User: This site sets two chemical demands at once. A greasy helical surface needs covering with greasy side chains, yet charged and polar groups line its edge and lose out if they are buried without a partner. The target is the YCII-related domain-containing protein from Polyporaceae, and the binder is a 63-residue minibinder.
Target sequence: MSQADWTPPTYKHNYFLVYIPDVPNAQRSKHHDAHIKHSLPLIQNGTIKLGGALLPQTSKTTDPDVLKNVIGSWIILRAESIEKAWETIKQDPFYTSGEVWDTEKITVTPAYTGMPEVKFD
Starting binder sequence: SNRERLEIEKAQLEAKLAELQRAAKDAEDNGDTDSEAYFMLLVQIVLTEDRIKKVEEELRKQQ

Predicted starting complex, target first:
Amino acid sequence: MSQADWTPPTYKHNYFLVYIPDVPNAQRSKHHDAHIKHSLPLIQNGTIKLGGALLPQTSKTTDPDVLKNVIGSWIILRAESIEKAWETIKQDPFYTSGEVWDTEKITVTPAYTGMPEVKFD
Amino acid sequence: SNRERLEIEKAQLEAKLAELQRAAKDAEDNGDTDSEAYFMLLVQIVLTEDRIKKVEEELRKQQ
Repeated sequence: MSQADWTPPTYKHNYFLVYIPDVPNAQRSKHHDAHIKHSLPLIQNGTIKLGGALLPQTSKTTDPDVLKNVIGSWIILRAESIEKAWETIKQDPFYTSGEVWDTEKITVTPAYTGMPEVKFD
Repeated sequence: SNRERLEIEKAQLEAKLAELQRAAKDAEDNGDTDSEAYFMLLVQIVLTEDRIKKVEEELRKQQ
């Protein structure tokens, strides 16, 4: 291999950064059980690779009460295409209820990680 | 040794799993299961169980 042949790694799967703000007065508690039941298998099988809650601009993740004021969701989603990524998102009870996720503000962007092995704390 | 390292990791994961299961049980007993914290507990439980299975698999390869 010559010096000029190095290239960034090629990953086996496609991943998408999904940014999902909530509607005002989102009814997360009402749909929470359905969302969990939908999401846990997807997390376990690697379809949802990483994810969590979006927080207000003033939040500090060092605050033990930080999760009391959630304003959306974010995920790194495995899918074979952007169309399949959207199909997965649209099946979530937070999407289908119309009362949690702001479906007009969701963004889905293909994403390439430079730090595939990073762990928090 | 590699076996010793894996046994220590397994014990640490099992202790972590027990703590998570107690916290989830407490939340369930108190009816406090509609929160993001409870969801995170369930996620951590399933991922910890998966990691324990992988460590057990590696230990079997050491035998």
How does the starting design meet those demands?

Reply: Mostly through its second helix and the loop just before it. Binder Phe39, Leu42, Val43 and Leu47 cover the target's Ile36, Leu40 and Ile43. Toward one end, binder Glu36 forms a salt bridge with the target's Arg28, and Met40 rests on Leu67. In the loop, the backbones of Thr33 and Ser35 hydrogen-bond to the target's His32. The structures and the binding outcomes discussed here are all computed estimates; nothing has been measured.

User: Start with a pair: Thr33Tyr in the loop and Leu42Met on the helix. Does it improve binding to the target?

Reply: No, the prediction is roughly neutral, so the starting design remains the working design. Thr33 gives up its backbone hydrogen bond to the target's His32, and Tyr33 only grazes His32 and Ile36. Met42 keeps Leu42's contact with the target's Leu40 but loses the one with Ile36. Nearby, binder Asp34 now leans on His32 and Val46 on Gln44, so small gains and losses may simply cancel.

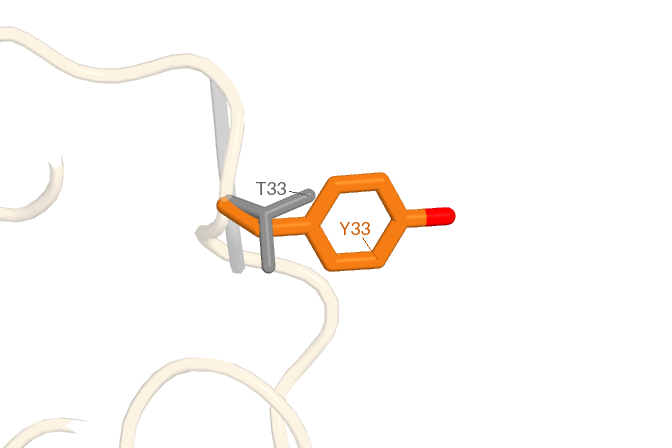
Close-up of Thr33Tyr, old side chain gray and new one orange; target residues would be blue, but none is close enough to be drawn. In every panel, a dashed line is a polar contact in that particular model; some don't hold up in repeat predictions, and the text doesn't count them.

User: Next, Glu36Val with Val43Ile, both on the helix. Does this variant lose or gain affinity relative to the working design?

Reply: Neither, by prediction, and the working design stays as it is. Val36 still rests on the target's Leu67 but cannot form the salt bridge Glu36 had with Arg28. Ile43 keeps Val43's contact with the target's own Ile43. The extra grease may make up for the lost charge pairing, though the two substitutions can't be judged separately.

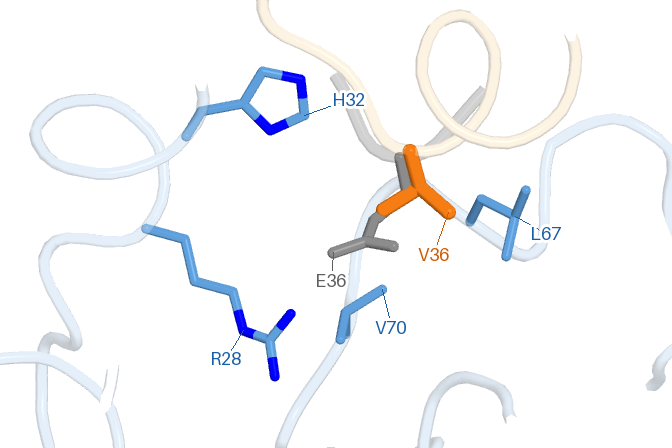
Close-up of Glu36Val, with the target's Arg28, His32, Leu67 and Val70.

User: What happens to binding if we go with Asp34Lys in the loop and Asp50Asn far along the helix?

Reply: It is predicted to improve, and both substitutions enter the working design. Asp34 touched the target's Ser29; Lys34 instead forms a salt bridge with Asp33, a sensible match of opposite charges. Asp50 lay against Gln44, whereas the Asn50 side chain hydrogen-bonds to that residue's backbone. Either change could be responsible, and this variant alone can't say which.

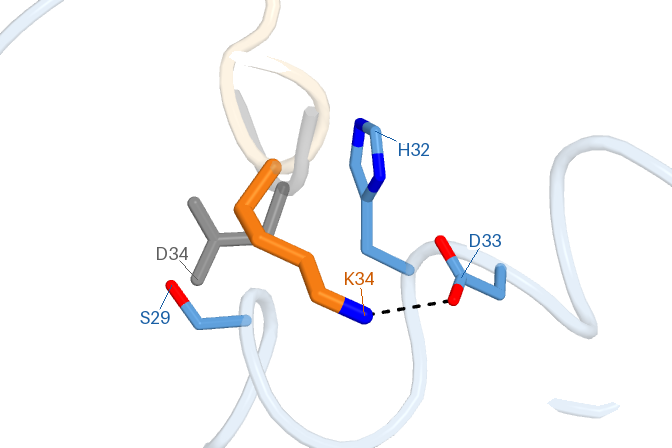
Close-up of Asp34Lys, with the target's Ser29, His32 and Asp33.

User: Ser35Thr adds one methyl group in the loop. What would you expect it to do to the strength of binding, if anything?

Reply: Probably nothing, so Ser35 stays for now. The contact here is a hydrogen bond from the binder's backbone to the target's His32, and Thr35 keeps it. A bond made by the backbone presumably depends little on which small side chain sits there.

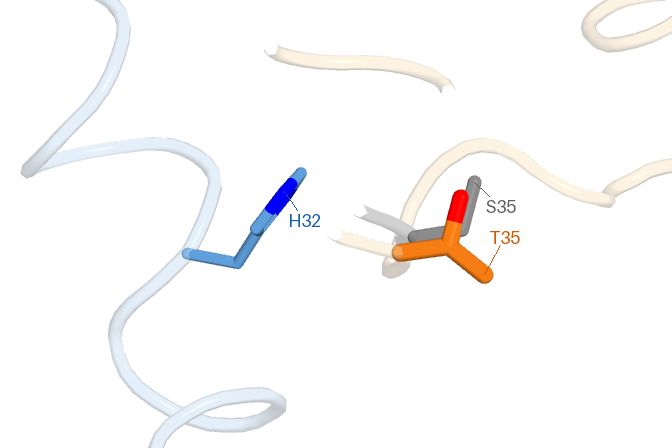
Close-up of Ser35Thr, with the target's His32.

User: How would you characterise the impact of Glu36Arg plus Glu49Arg on the bound state?

Reply: The bound state is predicted to be destabilised, and neither substitution is kept. Glu36 pairs with the target's Arg28; Arg36 places a second positive charge beside it, and repulsion there is the likely problem. Arg36 does still rest on Leu67. Glu49 only brushed Gln44, and Arg49 makes no lasting contact, so it looks the less likely culprit, though it was not tested alone.

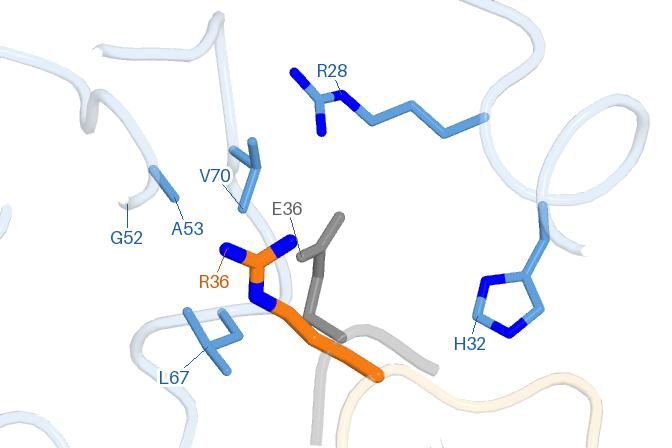
Close-up of Glu36Arg, with the target's Arg28, His32, Gly52, Ala53, Leu67 and Val70.

User: Would you keep or drop a variant with Glu36Asn and Asn50Pro?

Reply: Drop it; binding is predicted to suffer. Asn36 loses the salt bridge to the target's Arg28, though its side chain gains a hydrogen bond to the backbone of Leu67. Pro50 loses the hydrogen bond that Asn50 made to the backbone of Gln44. Proline also tends to disturb a helix, which may add to the damage, but the two substitutions remain entangled.

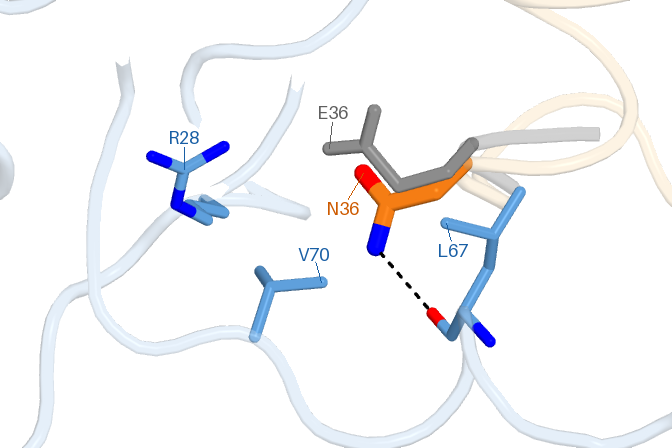
Close-up of Glu36Asn, with the target's Arg28, Leu67 and Val70.

User: Now Lys34Asp, which restores the original loop residue, along with Lys54Glu near the end of the helix. Does it improve binding?

Reply: No, it is predicted to be roughly neutral, and the working design keeps both lysines. Asp34 gives up the salt bridge with the target's Asp33 and merely skims Ser29 and His32. Residue 54 has no steady contact with the target either way. The salt bridge may therefore be worth little, which would shift some of the credit for the earlier gain toward Asn50.

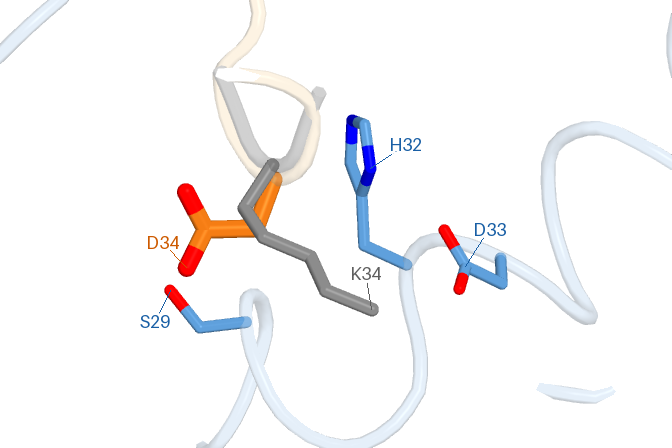
Close-up of Lys34Asp, with the target's Ser29, His32 and Asp33.

User: Phe39Leu with Leu42Met reshapes the greasy face of the helix. Does it gain or lose affinity relative to the working design?

Reply: It loses affinity, according to the prediction, so Phe39 and Leu42 stay. Phe39 reaches the target's His35, Ile36, Ser39, Leu40 and Ile43, while the smaller Leu39 holds on to Ile36 alone. Met42 keeps Leu40 but not Ile36. Less greasy cover is the likely reason, at least when these two changes come together.

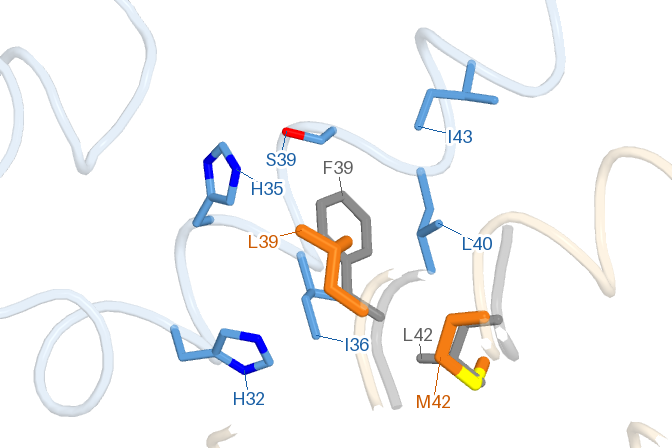
Close-up of Phe39Leu and Leu42Met, with the target's His32, His35, Ile36, Ser39, Leu40 and Ile43.

User: What happens to binding if we go with Lys34Glu and Phe39Asn?

Reply: It is expected to get much weaker, and both are left out. The model no longer places either residue reliably against the target, so there are no new contacts to read. Asn39 is the likelier cause, since it puts a polar side chain where an aromatic ring had covered a greasy surface. Glu34 would also sit near the target's Asp33, like charge to like, so it can't be cleared.

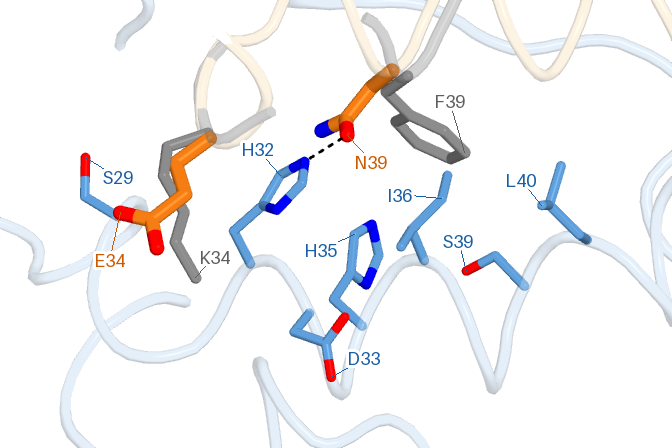
Close-up of Phe39Asn and Lys34Glu, with the target's Ser29, His32, Asp33, His35, Ile36, Ser39 and Leu40.

User: Lys34Gly on its own removes the side chain altogether. What would you expect it to do to the strength of binding?

Reply: Probably nothing. Gly34 loses the salt bridge with the target's Asp33 and has only faint contact with Ser29 and His32, yet the predicted binding holds. With no second substitution to confuse matters, this suggests that the Lys34 salt bridge contributes little here. Lys34 stays in the working design.

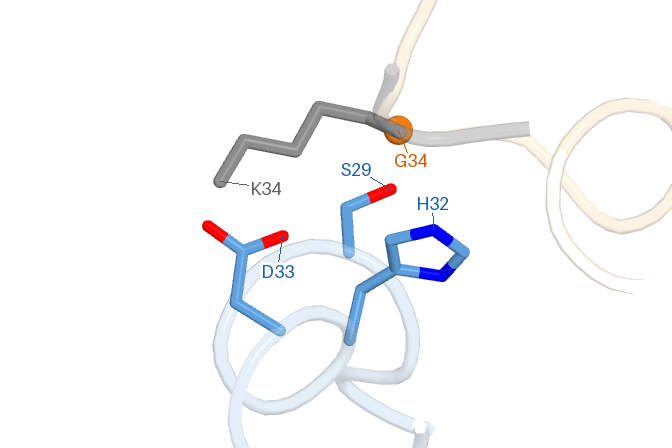
Close-up of Lys34Gly, with the target's Ser29, His32 and Asp33.

User: Ser35Thr again, this time joined by Val43Ala on the helix. How would you characterise the impact on the bound state?

Reply: The bound state is predicted to be stabilised, and both substitutions are carried forward. Ser35Thr made no difference alone in this same working design, so the gain points to Ala43. The contacts don't really explain it: Ala43 touches the target's Ile43 just as Val43 did, and while Glu36 gains contact with Ala53, Met40 loses its firm hold on Leu67. A smaller side chain may let the helix settle better, but that is a guess.

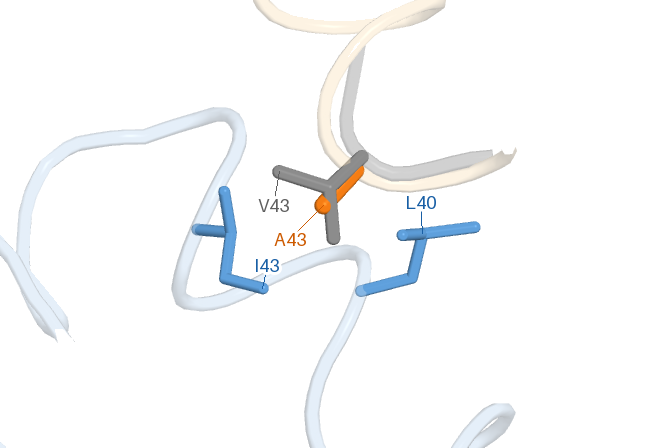
Close-up of Val43Ala, with the target's Leu40 and Ile43.

User: Would you keep or drop Leu47Gln with Asn50Asp, toward the far end of the helix?

Reply: Drop it; binding is predicted to suffer. Gln47 still touches the target's Ile43, but it sets a polar group against a greasy one. Asp50 barely meets Gln44 and loses the hydrogen bond that Asn50 made to its backbone. Either loss could matter, and the pair doesn't separate them.

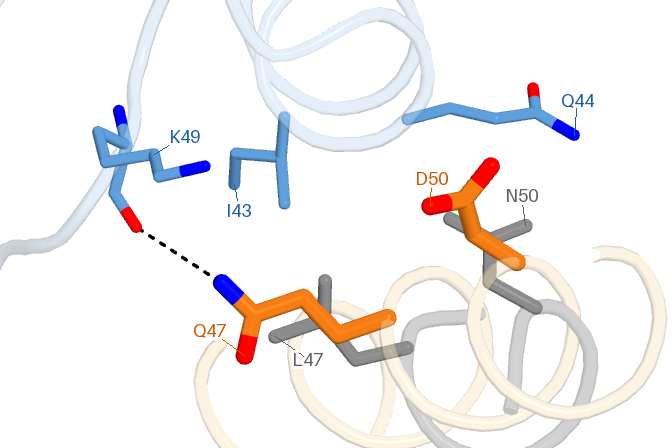
Close-up of Leu47Gln and Asn50Asp, with the target's Ile43, Gln44 and Lys49.

User: Met40Tyr swaps a flexible greasy chain for an aromatic ring with a hydroxyl. Does it improve binding?

Reply: Yes, by prediction, and Tyr40 joins the working design. Met40 had only a faint contact with the target's Leu67. Tyr40 lies firmly against Leu67 and Gly52, and its side chain hydrogen-bonds to the backbone of Ala53. A residue both greasy and polar seems to suit this spot, and as the only substitution it can take the credit.

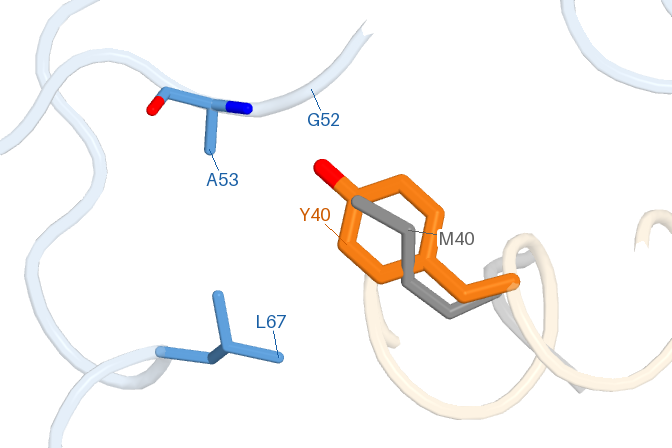
Close-up of Met40Tyr, with the target's Gly52, Ala53 and Leu67.

User: Phe39Leu returns, now with Thr35Asn in the loop. Does this variant gain or lose affinity relative to the working design?

Reply: It is predicted to gain affinity, and both substitutions are adopted. Asn35 keeps the backbone hydrogen bond to the target's His32. Leu39 covers less than Phe39 did, touching His32 and Ile36. Meanwhile Glu36 keeps its salt bridge with Arg28 and adds a hydrogen bond to His32, which may repay the lost cover. Phe39Leu fared poorly beside Met42, so its value seems to depend on its surroundings, and the credit here can't be divided.

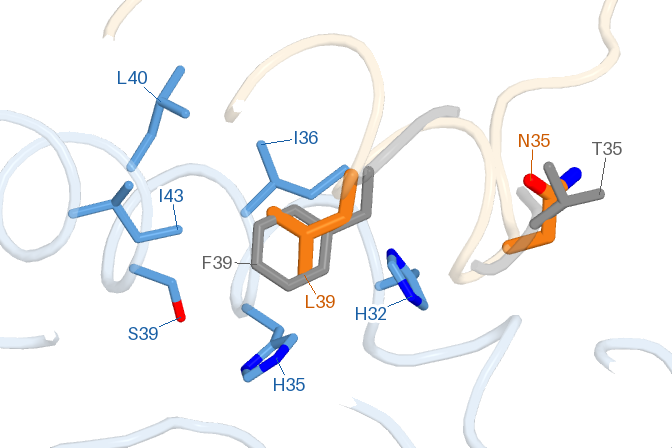
Close-up of Phe39Leu and Thr35Asn, with the target's His32, His35, Ile36, Ser39, Leu40 and Ile43.

User: What happens to binding if we go with Glu36Phe and Val46Thr?

Reply: It is expected to become much weaker, and neither is kept. Glu36 was bonded to both Arg28 and His32 of the target, and Val46 lay against Leu40 and Gln44. After the change, the model finds no dependable placement for either residue. Phe36 can't answer Arg28's charge, a plausible cause, but Thr46 may share the blame.

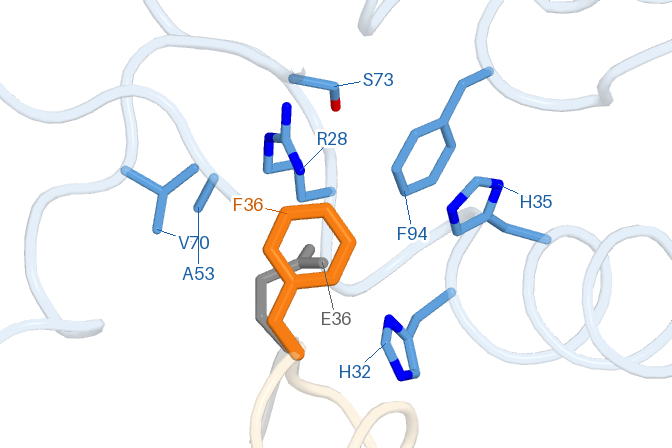
Close-up of Glu36Phe, with the target's Arg28, His32, His35, Ala53, Val70, Ser73 and Phe94.

User: Lys34Tyr and Tyr40Ala: one ring arrives in the loop as another leaves the helix. What would you expect them to do to the strength of binding?

Reply: Probably weaken it severely, so the working design stands. Tyr34 trades the salt bridge with the target's Asp33 for a backbone hydrogen bond to Ser29. Ala40 is too small to replace Tyr40 and loses Gly52, Leu67 and the bond to Ala53. That loss looks the more costly, since removing the Lys34 side chain did no harm earlier, but the pair doesn't prove it.

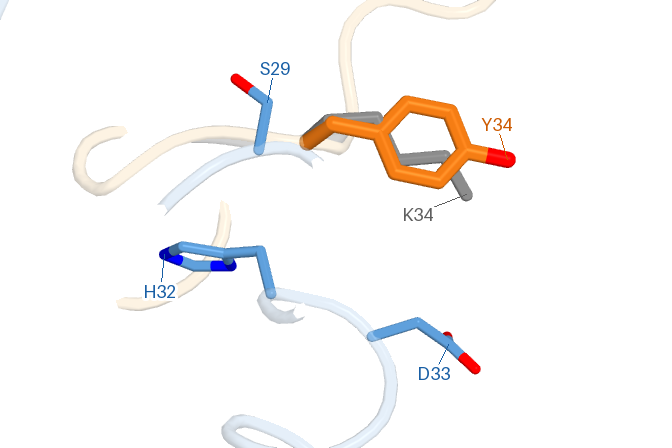
Close-up of Lys34Tyr, with the target's Ser29, His32 and Asp33.

User: Then take position 40 alone, with Tyr40Thr. How would you characterise the impact on the bound state?

Reply: The bound state is predicted to be destabilised, and Tyr40 stays. Thr40 has a hydroxyl but no ring; it just grazes the target's Leu67 and no longer bonds to the backbone of Ala53. Glu36 also shifts, losing His32 while touching Ala53 and Leu67. Thr40 is probably too small to do the tyrosine's work.

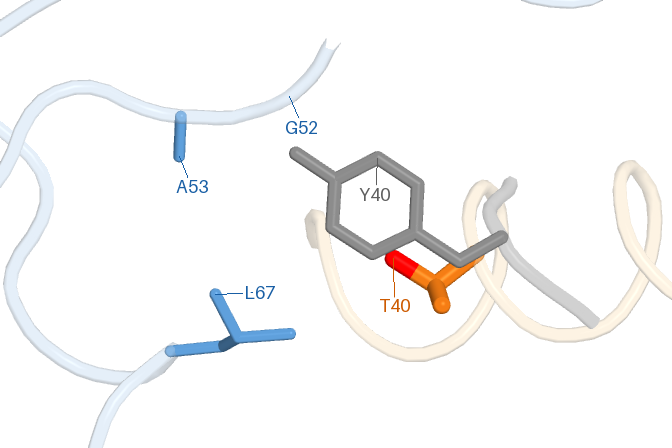
Close-up of Tyr40Thr, with the target's Gly52, Ala53 and Leu67.

User: Would you keep or drop Asn35Asp with Leu42Ile?

Reply: Drop it; binding is predicted to suffer badly. At the two positions themselves little changes: Asp35 keeps the backbone hydrogen bond to the target's His32, and Ile42 still touches Leu40. Nearby, Glu36 and Leu39 both lose their contacts with His32. That may be part of the cause, but the contacts don't account for so large a drop or show which substitution drives it.

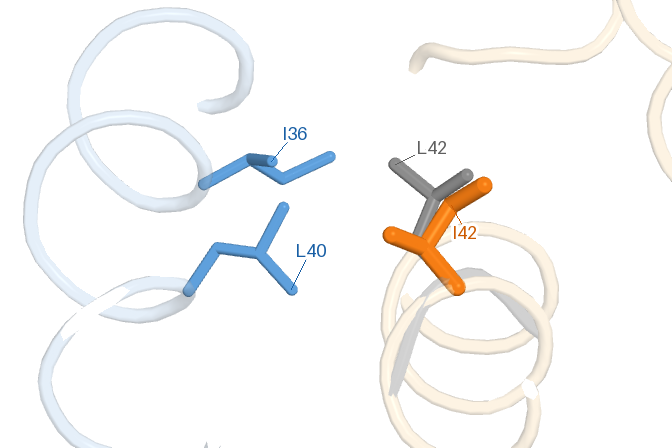
Close-up of Leu42Ile, with the target's Ile36 and Leu40.

User: Which design is the overall best, then?

Reply: The working design as it stood once Asn35 and Leu39 were adopted. Relative to the start it carries Asp34Lys, Ser35Asn, Phe39Leu, Met40Tyr, Val43Ala and Asp50Asn, and it is predicted to bind far better.
Final binder sequence: SNRERLEIEKAQLEAKLAELQRAAKDAEDNGDTKNEAYLYLLAQIVLTENRIKKVEEELRKQQ

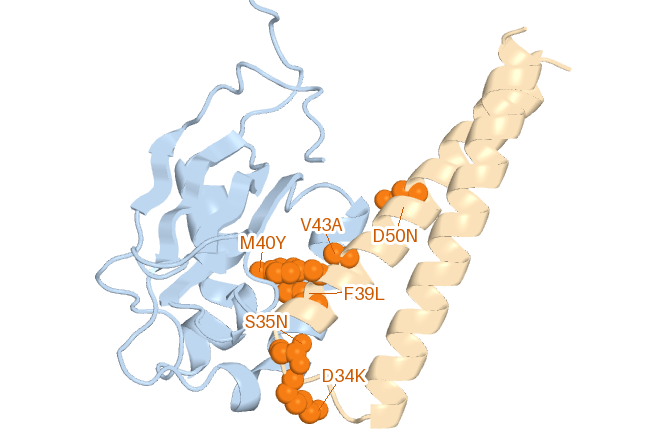
The whole final complex, target pale blue and binder pale orange, with the side chains that differ from the start as orange spheres.

User: What does this target want from a binder?

Reply: The predictions favor a helix that is greasy along its middle and precise at its ends. The clearest lesson is at position 40: a tyrosine that covers the target's Gly52 and Leu67 and bonds to the backbone of Ala53. Threonine alone is worse there, and alanine appears in a variant that fares far worse.

Position 36 favors glutamate, facing Arg28 and, in the final design, His32. Arginine, asparagine and phenylalanine all appear in weaker variants, though always with a partner substitution. Valine was neutral in the starting design, so the salt bridge is helpful rather than proven essential.

Along the middle, positions 39, 42 and 47 suit greasy side chains against the target's Ile36, Leu40 and Ile43. Polar replacements at 39 and 47 coincide with losses. Shape matters too, since leucine at 39 does well in one setting and poorly in another, and swapping Leu42 for methionine or isoleucine never helped. Position 43 favors a small alanine. At position 50, asparagine suits the backbone of Gln44, while proline and aspartate both occur in weaker pairs.

The loop is more forgiving. At 35 the useful bond to His32 comes from the backbone, so serine and threonine serve equally well and asparagine is accepted, but aspartate is a risk. At 34, lysine can pair with Asp33, yet glycine does as well. What the predictions advise against is positive charge near Arg28, polar groups against the greasy strip, and small side chains where Tyr40 sits.